Target, a Rieske iron-sulfur protein from Rhodocyclales: MEHGQKDGTASCGAMCNKTRRTALKLCAGAVVGWVTAPRNNAMADTPDSDQLQIGDRLVVADAETGAHKPLALSELTVGGKPVIAYPFDAASGTIRDGSRLNRVLLLRLDPSSLDERTRAMSADGVLAYSAVCTHQGCDLAEYNPTENVLFCFCHFSTFRPTHRGEVVSGPAPRNLPMLPLRLEGGQLVVADAFTSRPGATL

Starting binder, a 116-residue nanobody: QVQLQESGGGLVQAGGSLRLSCAASGNIGSIKFQGWYRQAPGKEREFVAGILRDVPYYADSVKGRFTISRDNAKNTVYLQMNSLKPEDTAVYYCAADFDGERETYWGQGTQVTVSS

Structure prediction before any mutation:
Amino acid sequence: MEHGQKDGTASCGAMCNKTRRTALKLCAGAVVGWVTAPRNNAMADTPDSDQLQIGDRLVVADAETGAHKPLALSELTVGGKPVIAYPFDAASGTIRDGSRLNRVLLLRLDPSSLDERTRAMSADGVLAYSAVCTHQGCDLAEYNPTENVLFCFCHFSTFRPTHRGEVVSGPAPRNLPMLPLRLEGGQLVVADAFTSRPGATL
Amino acid sequence: QVQLQESGGGLVQAGGSLRLSCAASGNIGSIKFQGWYRQAPGKEREFVAGILRDVPYYADSVKGRFTISRDNAKNTVYLQMNSLKPEDTAVYYCAADFDGERETYWGQGTQVTVSS
């Protein structure tokens, strides 16, 4: 299900009457508007390529190699360093890296260390969090195993990855958004939208 | 009270090296974090390198060029800055967090200027 997006689906069966000329004129009168409707198309209007979708894979944020290889569970080591990734639509080959708000931090921990709700959103211990701090939107890429926190160095906000990204210390005013994952054939797959809006708190 | 004293800044040619020091003193408890931030004119302060619970961390822009280390007996961190570039020019601030405290302590800063 696409966020904020409306495929030219028939959501407007009510307003789009075939026989009313005035309605047709209104539709035509909104010339620029009709492109946004259903057919807008293009190509069949495709969804915004930067809009995260359920079913997306994840690819490493490594611009130097340009590799479009979806991450597999086996590539993440329990207790290993975090991996920064972007959502990837395998069908179209689109990496959704045009928006920083799609930047995802992947971390694998022992499933038994996760609380029940966190574990339910993980893939065999692999957790995905927004990599954008909720305080002022700095990049977040670090995990400290001794403190068991994801750590943003801009203003020292820390978040508990085993407990749905809850704020532990520092000025962040809300939890780090979590991206629910599942597995398909050993690959990490986005299972749902972020649990809350990524990015700085207004 | 806690004090952080930076030293080692100065003027250096591009490609050169500097070593910064930050000594923490006063009635300090166990150090949780100690590290370096920098602020260039007209820019926001940004993280450079730090040690959290004995694990070093680096900003991407300095990885491979800067090395942070700590002398626990002296409560001092060192920043070895190699292969300096003009874009490394900034005031470098030491920062520290201590166990049992929620405030971050900051030094007064030391200027690093890298000429091309």

The site comprised strand and loop residues from Glu142 to Pro171 of the target, including Phe151, Phe153 and Phe156. The nanobody met it with all three CDRs and with framework residues Tyr37 and Phe47. Numbering is sequential along each chain, so residues above 116 always belong to the target. All structures and binding outcomes were computed, not measured. Each mutant was built on and compared with the best design so far, termed the template.

The first mutation was Leu52→Ile in CDR2, where leucine packed against target Asn144 and Phe151 and hydrogen-bonded to Asn144 through its backbone. Carrying it, the nanobody was predicted to be a stronger binder, and it became the template. Isoleucine kept these contacts and added Phe156, suggesting that its branching suited the aromatic surface in this pose.

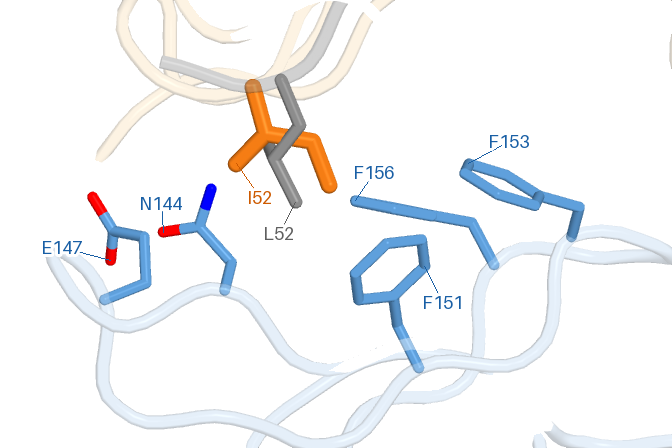
Leu52→Ile near target Asn144, Phe151 and Phe156, with the old side chain gray, the new one orange and target residues blue. The close-ups each come from a single predicted structure, whose polar contacts are dashed; a bond that most other predictions lack is treated as absent in the text.

Lys32→Leu + Val55→Ile + Asp97→Gln + Arg102→Lys spanned all three CDRs. Asp97 had rested on Phe156, while Lys32 grazed Glu147 and Ser169, Val55 grazed Asn144, and Arg102 grazed Gly170. Computationally, this mutant bound favorably compared with the template, and all four mutations were retained. In a shifted pose, Leu32 packed against Glu147 and Ile55 against Pro145, whereas Gln97 only brushed Phe156 and Lys102 had no persistent contact. Added nonpolar packing may have helped, but no single mutation could be credited.

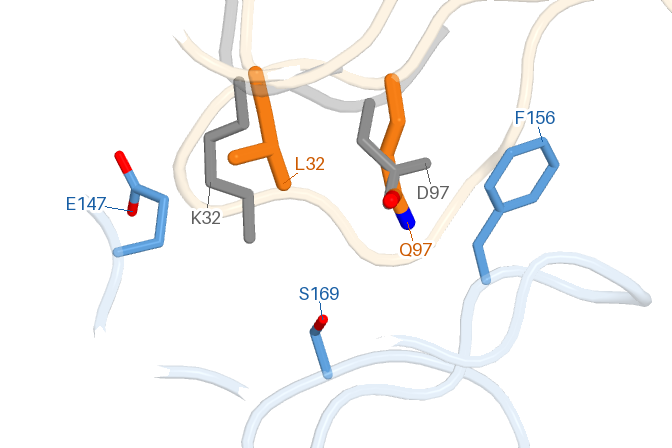
Lys32→Leu and Asp97→Gln with target Glu147, Phe156 and Ser169.

Tyr57→Leu replaced a CDR2 residue that lay against Glu142 and Phe153 and hydrogen-bonded to Asn144 and the Tyr143 backbone. The substitution greatly reduced predicted affinity and was discarded. The complex could not be modeled reliably. Leucine has neither a ring nor a hydroxyl, so it probably could not supply this combination of packing and hydrogen bonding.

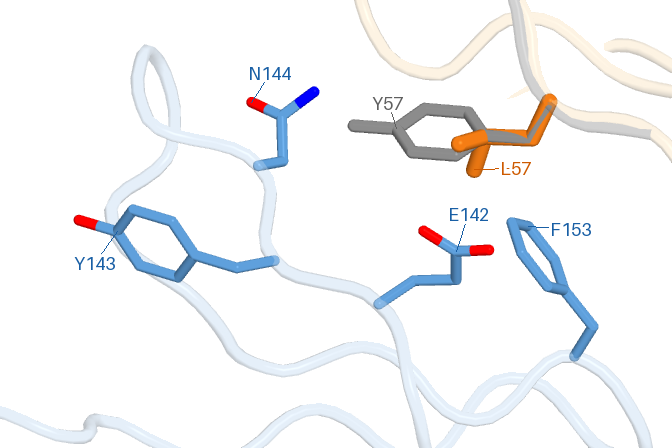
Tyr57→Leu, overlaid on the template pose, with target Glu142, Tyr143, Asn144 and Phe153.

Phe33→Leu altered a CDR1 residue that touched all three target phenylalanines. For this mutant, the modeled interface bound worse, and the template stood. The pose moved, Leu33 reached only Phe156, and Ile52 lost Phe153. New hydrogen bonds from Gln97 to Ser169 and the Phe156 backbone apparently did not offset the lost aromatic packing.

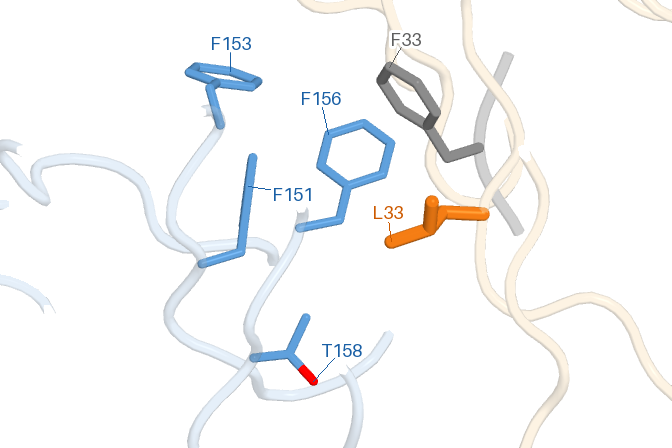
Phe33→Leu with target Phe151, Phe153 and Phe156.

Phe33→Gln put a polar side chain against the same three rings. This mutant was expected to bind less avidly than the template and was not kept. Gln33 packed on Phe156 and hydrogen-bonded to its backbone, but lost the other two rings, and the shifted pose cost Tyr57 its bond to Tyr143. CDR3 gained bonds to the His155 and Gly170 backbones, yet polar contacts again seemed a poor exchange for the phenyl ring.

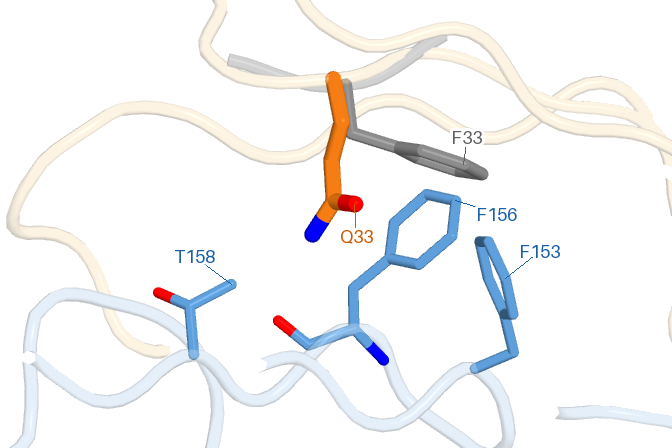
Phe33→Gln, with the template overlaid on the mutant pose, beside target Phe153, Phe156 and Thr158.

Ile52→Tyr enlarged a residue that now contacted Asn144, Phe151 and Phe153. When it was modeled, the stability of the complex was essentially unaffected, and isoleucine stayed. Tyr52 kept the backbone bond to Asn144 and gained Glu147, Val149 and Phe156, but Phe153 was lost, as was a contact between binder Thr104 and Phe156. The position evidently had room for a ring, with gains and losses perhaps canceling.

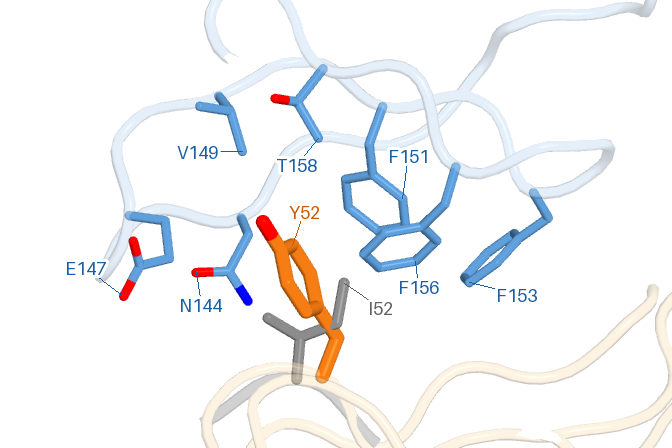
Ile52→Tyr with target Asn144, Glu147, Val149 and the three phenylalanines.

Phe33→Arg + Ile52→Leu + Asp99→Ile + Lys102→Phe changed two residues facing the aromatic patch, an aspartate near the like-charged Glu147, and a lysine with no lasting contact. Carrying these, the nanobody was predicted to be a far weaker binder, and the set was dropped. No dependable pose emerged. A charge amid the phenylalanines was a plausible cause, although Arg33 was not tested alone.

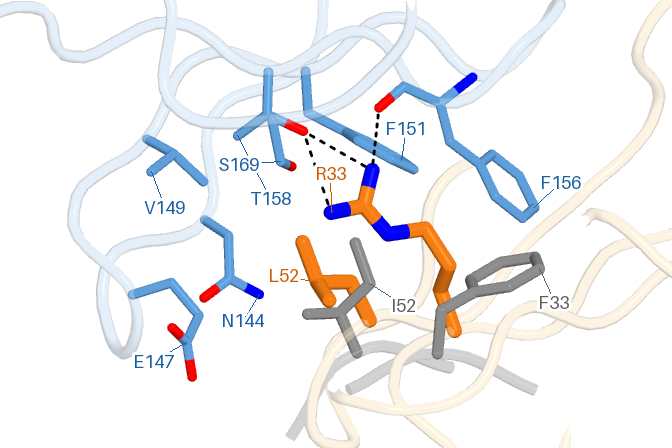
Phe33→Arg and Ile52→Leu with target Asn144, Phe151 and Phe156.

Asp99→Gly removed the CDR3 carboxylate lying near Glu147. Computationally, the mutant bound unfavorably compared with the template, so aspartate remained. Gly99 made no stable contact, and the pose shifted. Despite some gains elsewhere, Phe33 lost Phe153, Tyr37 lost Phe156, and Ile52 lost its bond to Asn144. Any relief of repulsion may have been outweighed by a change in the loop's shape or flexibility.

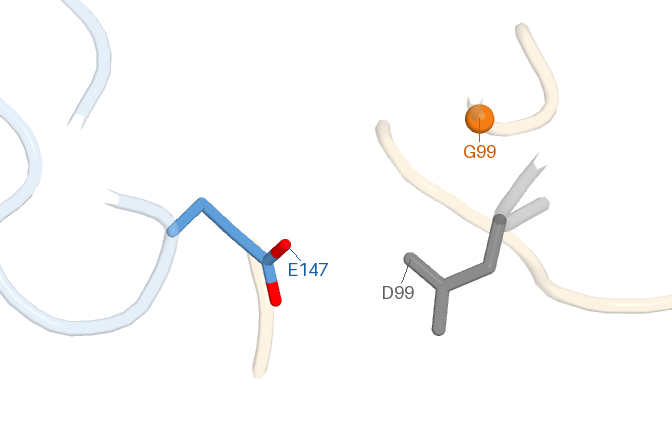
Asp99→Gly beside target Glu147.

Leu32→Tyr + Ile52→Val + Arg53→Lys + Ile55→Phe altered the residues along the target's Asn144–Glu147 stretch. Leu32 had touched Glu147, Ile52 Asn144 and two phenylalanines, and Ile55 Pro145, while Arg53 lay on Thr146 and formed a salt bridge with Glu147. The substitutions sharply reduced predicted affinity and were rejected. The binder could not be placed with confidence. Two new rings might have crowded the loop, but the cause was not isolated.

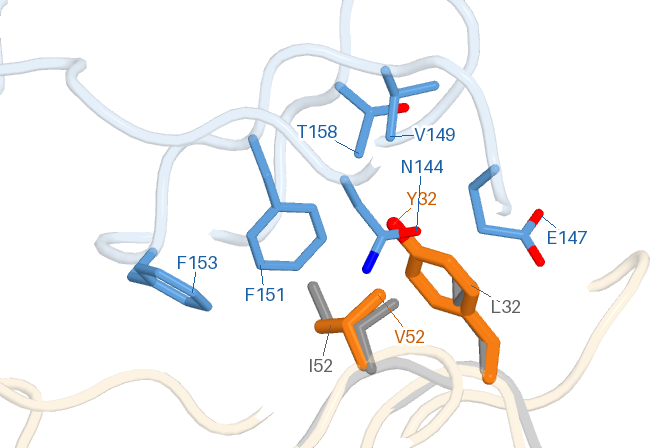
Ile52→Val and Leu32→Tyr, overlaid on the template pose, with target Asn144, Glu147, Phe151 and Phe153.

Phe33→Val + Ile52→Val + Ile55→Leu + Tyr57→Arg replaced all the CDR residues contacting Phe153, together with the one on Pro145. For this mutant, the interface was predicted to bind far worse, and the template was unchanged. No reliable pose was found. The result was consistent with the single mutants that had removed the ring at 33 or 57.

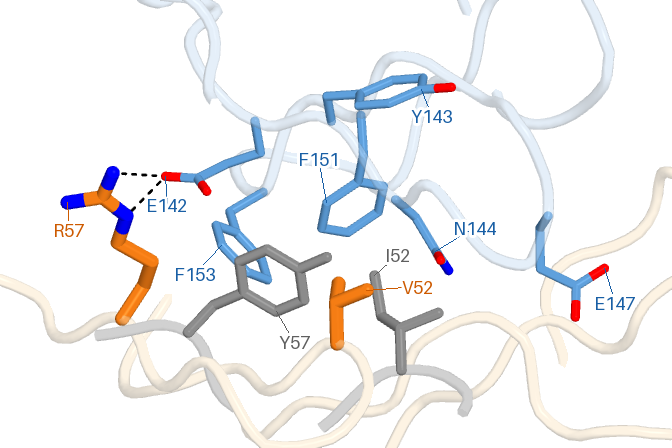
Ile52→Val and Tyr57→Arg with target Glu142, Asn144, Phe151 and Phe153.

Phe33→Trp set a larger aromatic group against Phe151, Phe153 and Phe156. The mutant was expected to bind less avidly than the template and was set aside. Trp33 contacted only Phe156, and the displaced binder lost the Ile52–Asn144 and Tyr57–Tyr143 hydrogen bonds. Size and shape therefore seemed to matter as well as aromaticity.

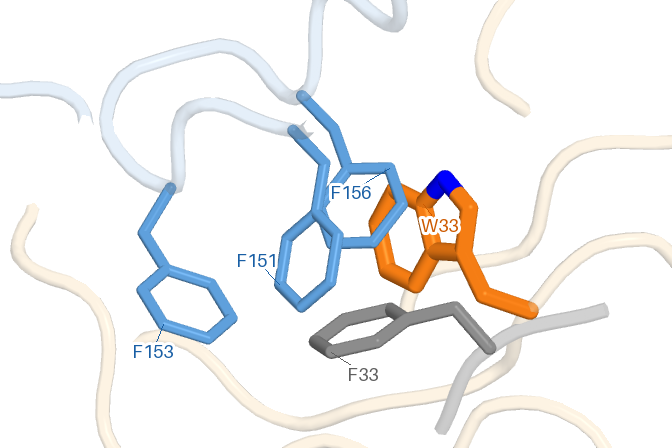
Phe33→Trp with target Phe151, Phe153 and Phe156.

Arg53→Gly removed the CDR2 side chain that lay on Thr146 and paired with Glu147. When it was modeled, the complex was stabilized, and the mutant became the template. Gly53 only skimmed those residues. In the new pose, Ile52 gained Glu147 and Phe156 and Tyr57 gained Phe151, though Phe33, Ile52 and Tyr37 each lost an aromatic contact. The contacts did not clearly explain the gain, but glycine may have let the loop settle more comfortably.

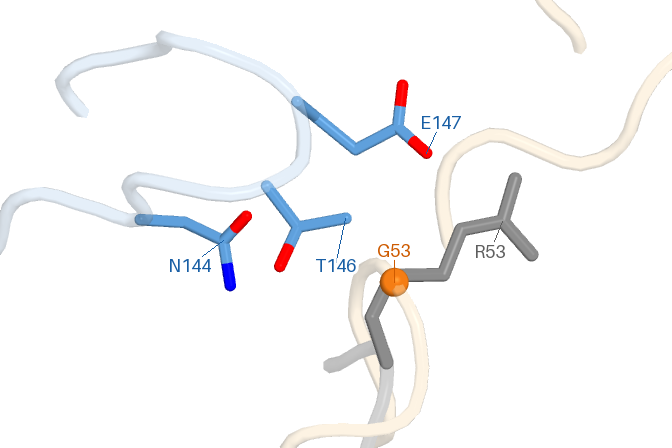
Arg53→Gly with target Asn144, Thr146 and Glu147.

Thr104→Gly trimmed a CDR3 residue in marginal contact with His155 and Gly170. Carrying it, the nanobody was predicted to be a much stronger binder, and the mutation was adopted. Gly104 itself only brushed Phe156, but the binder repositioned. Phe33 packed on Phe151 and Phe153, and Tyr37 on Phe153, while Ile52, Tyr57 and Gln97 each gave up a contact. The benefit was probably indirect, arising from a better fit on the aromatic patch.

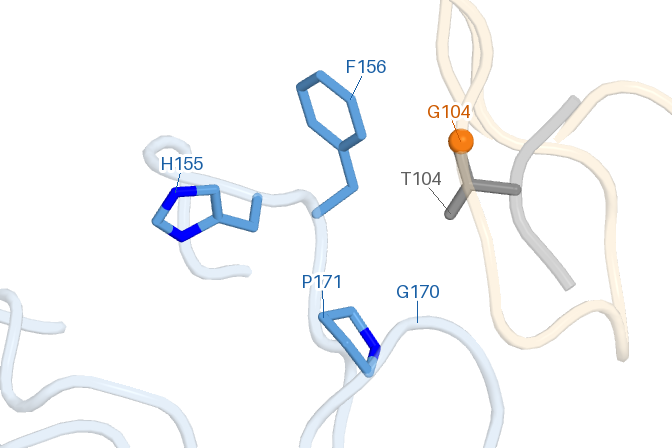
Thr104→Gly with target His155, Phe156, Gly170 and Pro171.

Gly53→Leu added a side chain where the glycine backbone now hydrogen-bonded to Thr146. Computationally, the mutant bound very unfavorably compared with the template, and glycine was kept. Leu53 packed against Thr146 and Glu147 without that bond, while Ile52 lost Glu147 and Phe153 and Gln97 lost Ser169. Close backbone approach appeared to be worth more here than side-chain packing.

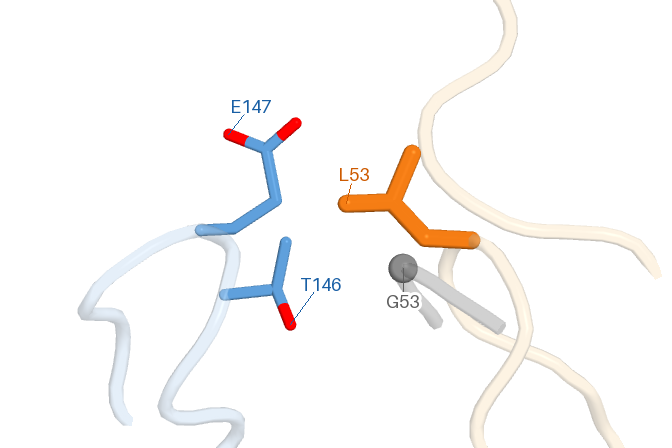
Gly53→Leu, with the template overlaid on the mutant pose, beside target Thr146 and Glu147.

Ile52→Leu restored the original residue where isoleucine contacted Asn144, Glu147, Phe151 and Phe153. The substitution was roughly neutral with respect to predicted affinity and was not adopted. Leu52 held Asn144, including the backbone bond, and Phe151, but lost the other two contacts. These seemed dispensable, and the earlier advantage of isoleucine apparently depended on the surrounding sequence.

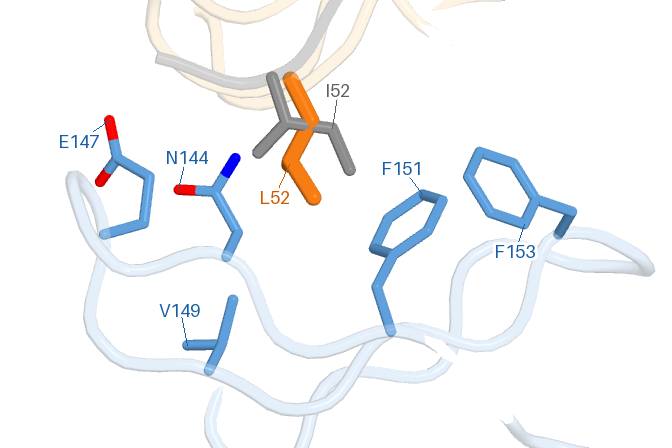
Ile52→Leu with target Asn144, Glu147, Phe151 and Phe153.

Gly53→Ala + Gly100→Tyr + Lys102→Ser + Gly104→Tyr replaced three glycines and a lysine that now rested on Pro171. Gly53 and Gly100 had made backbone bonds to Thr146 and Ser169, respectively, and Gly104 had grazed Phe156. For this mutant, the modeled interface bound worse, and the template was retained. Tyr100 kept its backbone bond and added another to Glu147, plus packing on Val168 and Ser169, while Tyr104 packed on Phe156. However, Ala53 touched Thr146 without bonding, Ser102 lost Pro171, and Leu32, Ile52 and Ala95 each lost a contact. Added bulk may have forced the accompanying pose shift, though individual effects were unresolved.

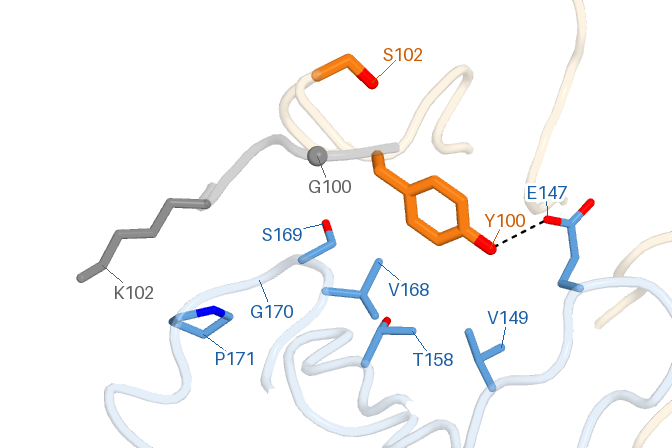
Gly100→Tyr and Lys102→Ser with target Glu147, Val168, Ser169 and Pro171.

The best design overall carried Lys32→Leu + Leu52→Ile + Arg53→Gly + Val55→Ile + Asp97→Gln + Arg102→Lys + Thr104→Gly. It had a confidently modeled interface and was predicted to bind far better than the starting nanobody.

Final sequence: QVQLQESGGGLVQAGGSLRLSCAASGNIGSILFQGWYRQAPGKEREFVAGIIGDIPYYADSVKGRFTISRDNAKNTVYLQMNSLKPEDTAVYYCAAQFDGEKEGYWGQGTQVTVSS

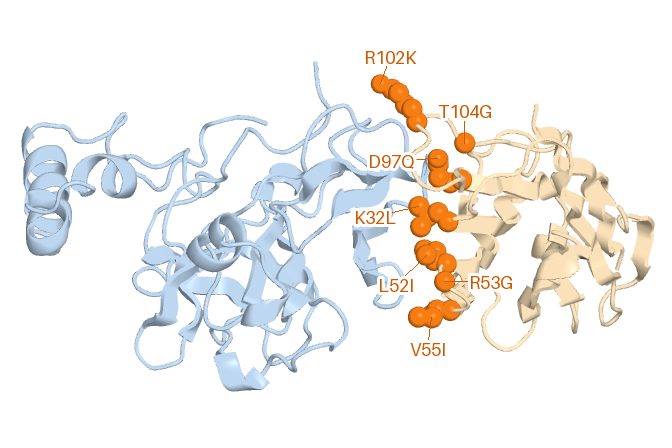
The final complex, with the target pale blue, the binder pale orange and side chains differing from the start as orange spheres.

Overall, the predictions favored a binder that covered target Phe151, Phe153 and Phe156 with well-fitted aromatic side chains. Binder Phe33 spanned all three, and leucine, glutamine and tryptophan were each inferior there. Tyr57 combined packing on Phe153 with a hydrogen bond to Asn144, while Tyr37, Phe47 and Trp106 added framework rings that were never varied. Position 52 accepted isoleucine, leucine or tyrosine, each preserving the backbone bond to Asn144.

At the edges, the favored design placed aliphatic residues at 32 and 55, ran the backbone of Gly100 and Glu101 along target Ser169 and Gly170, and used glycine at 53 and 104. The predictions argued against removing the rings at 33 or 57, restoring bulk at 53, or replacing Asp99 with glycine, and against adding peripheral contacts at the expense of the central fit.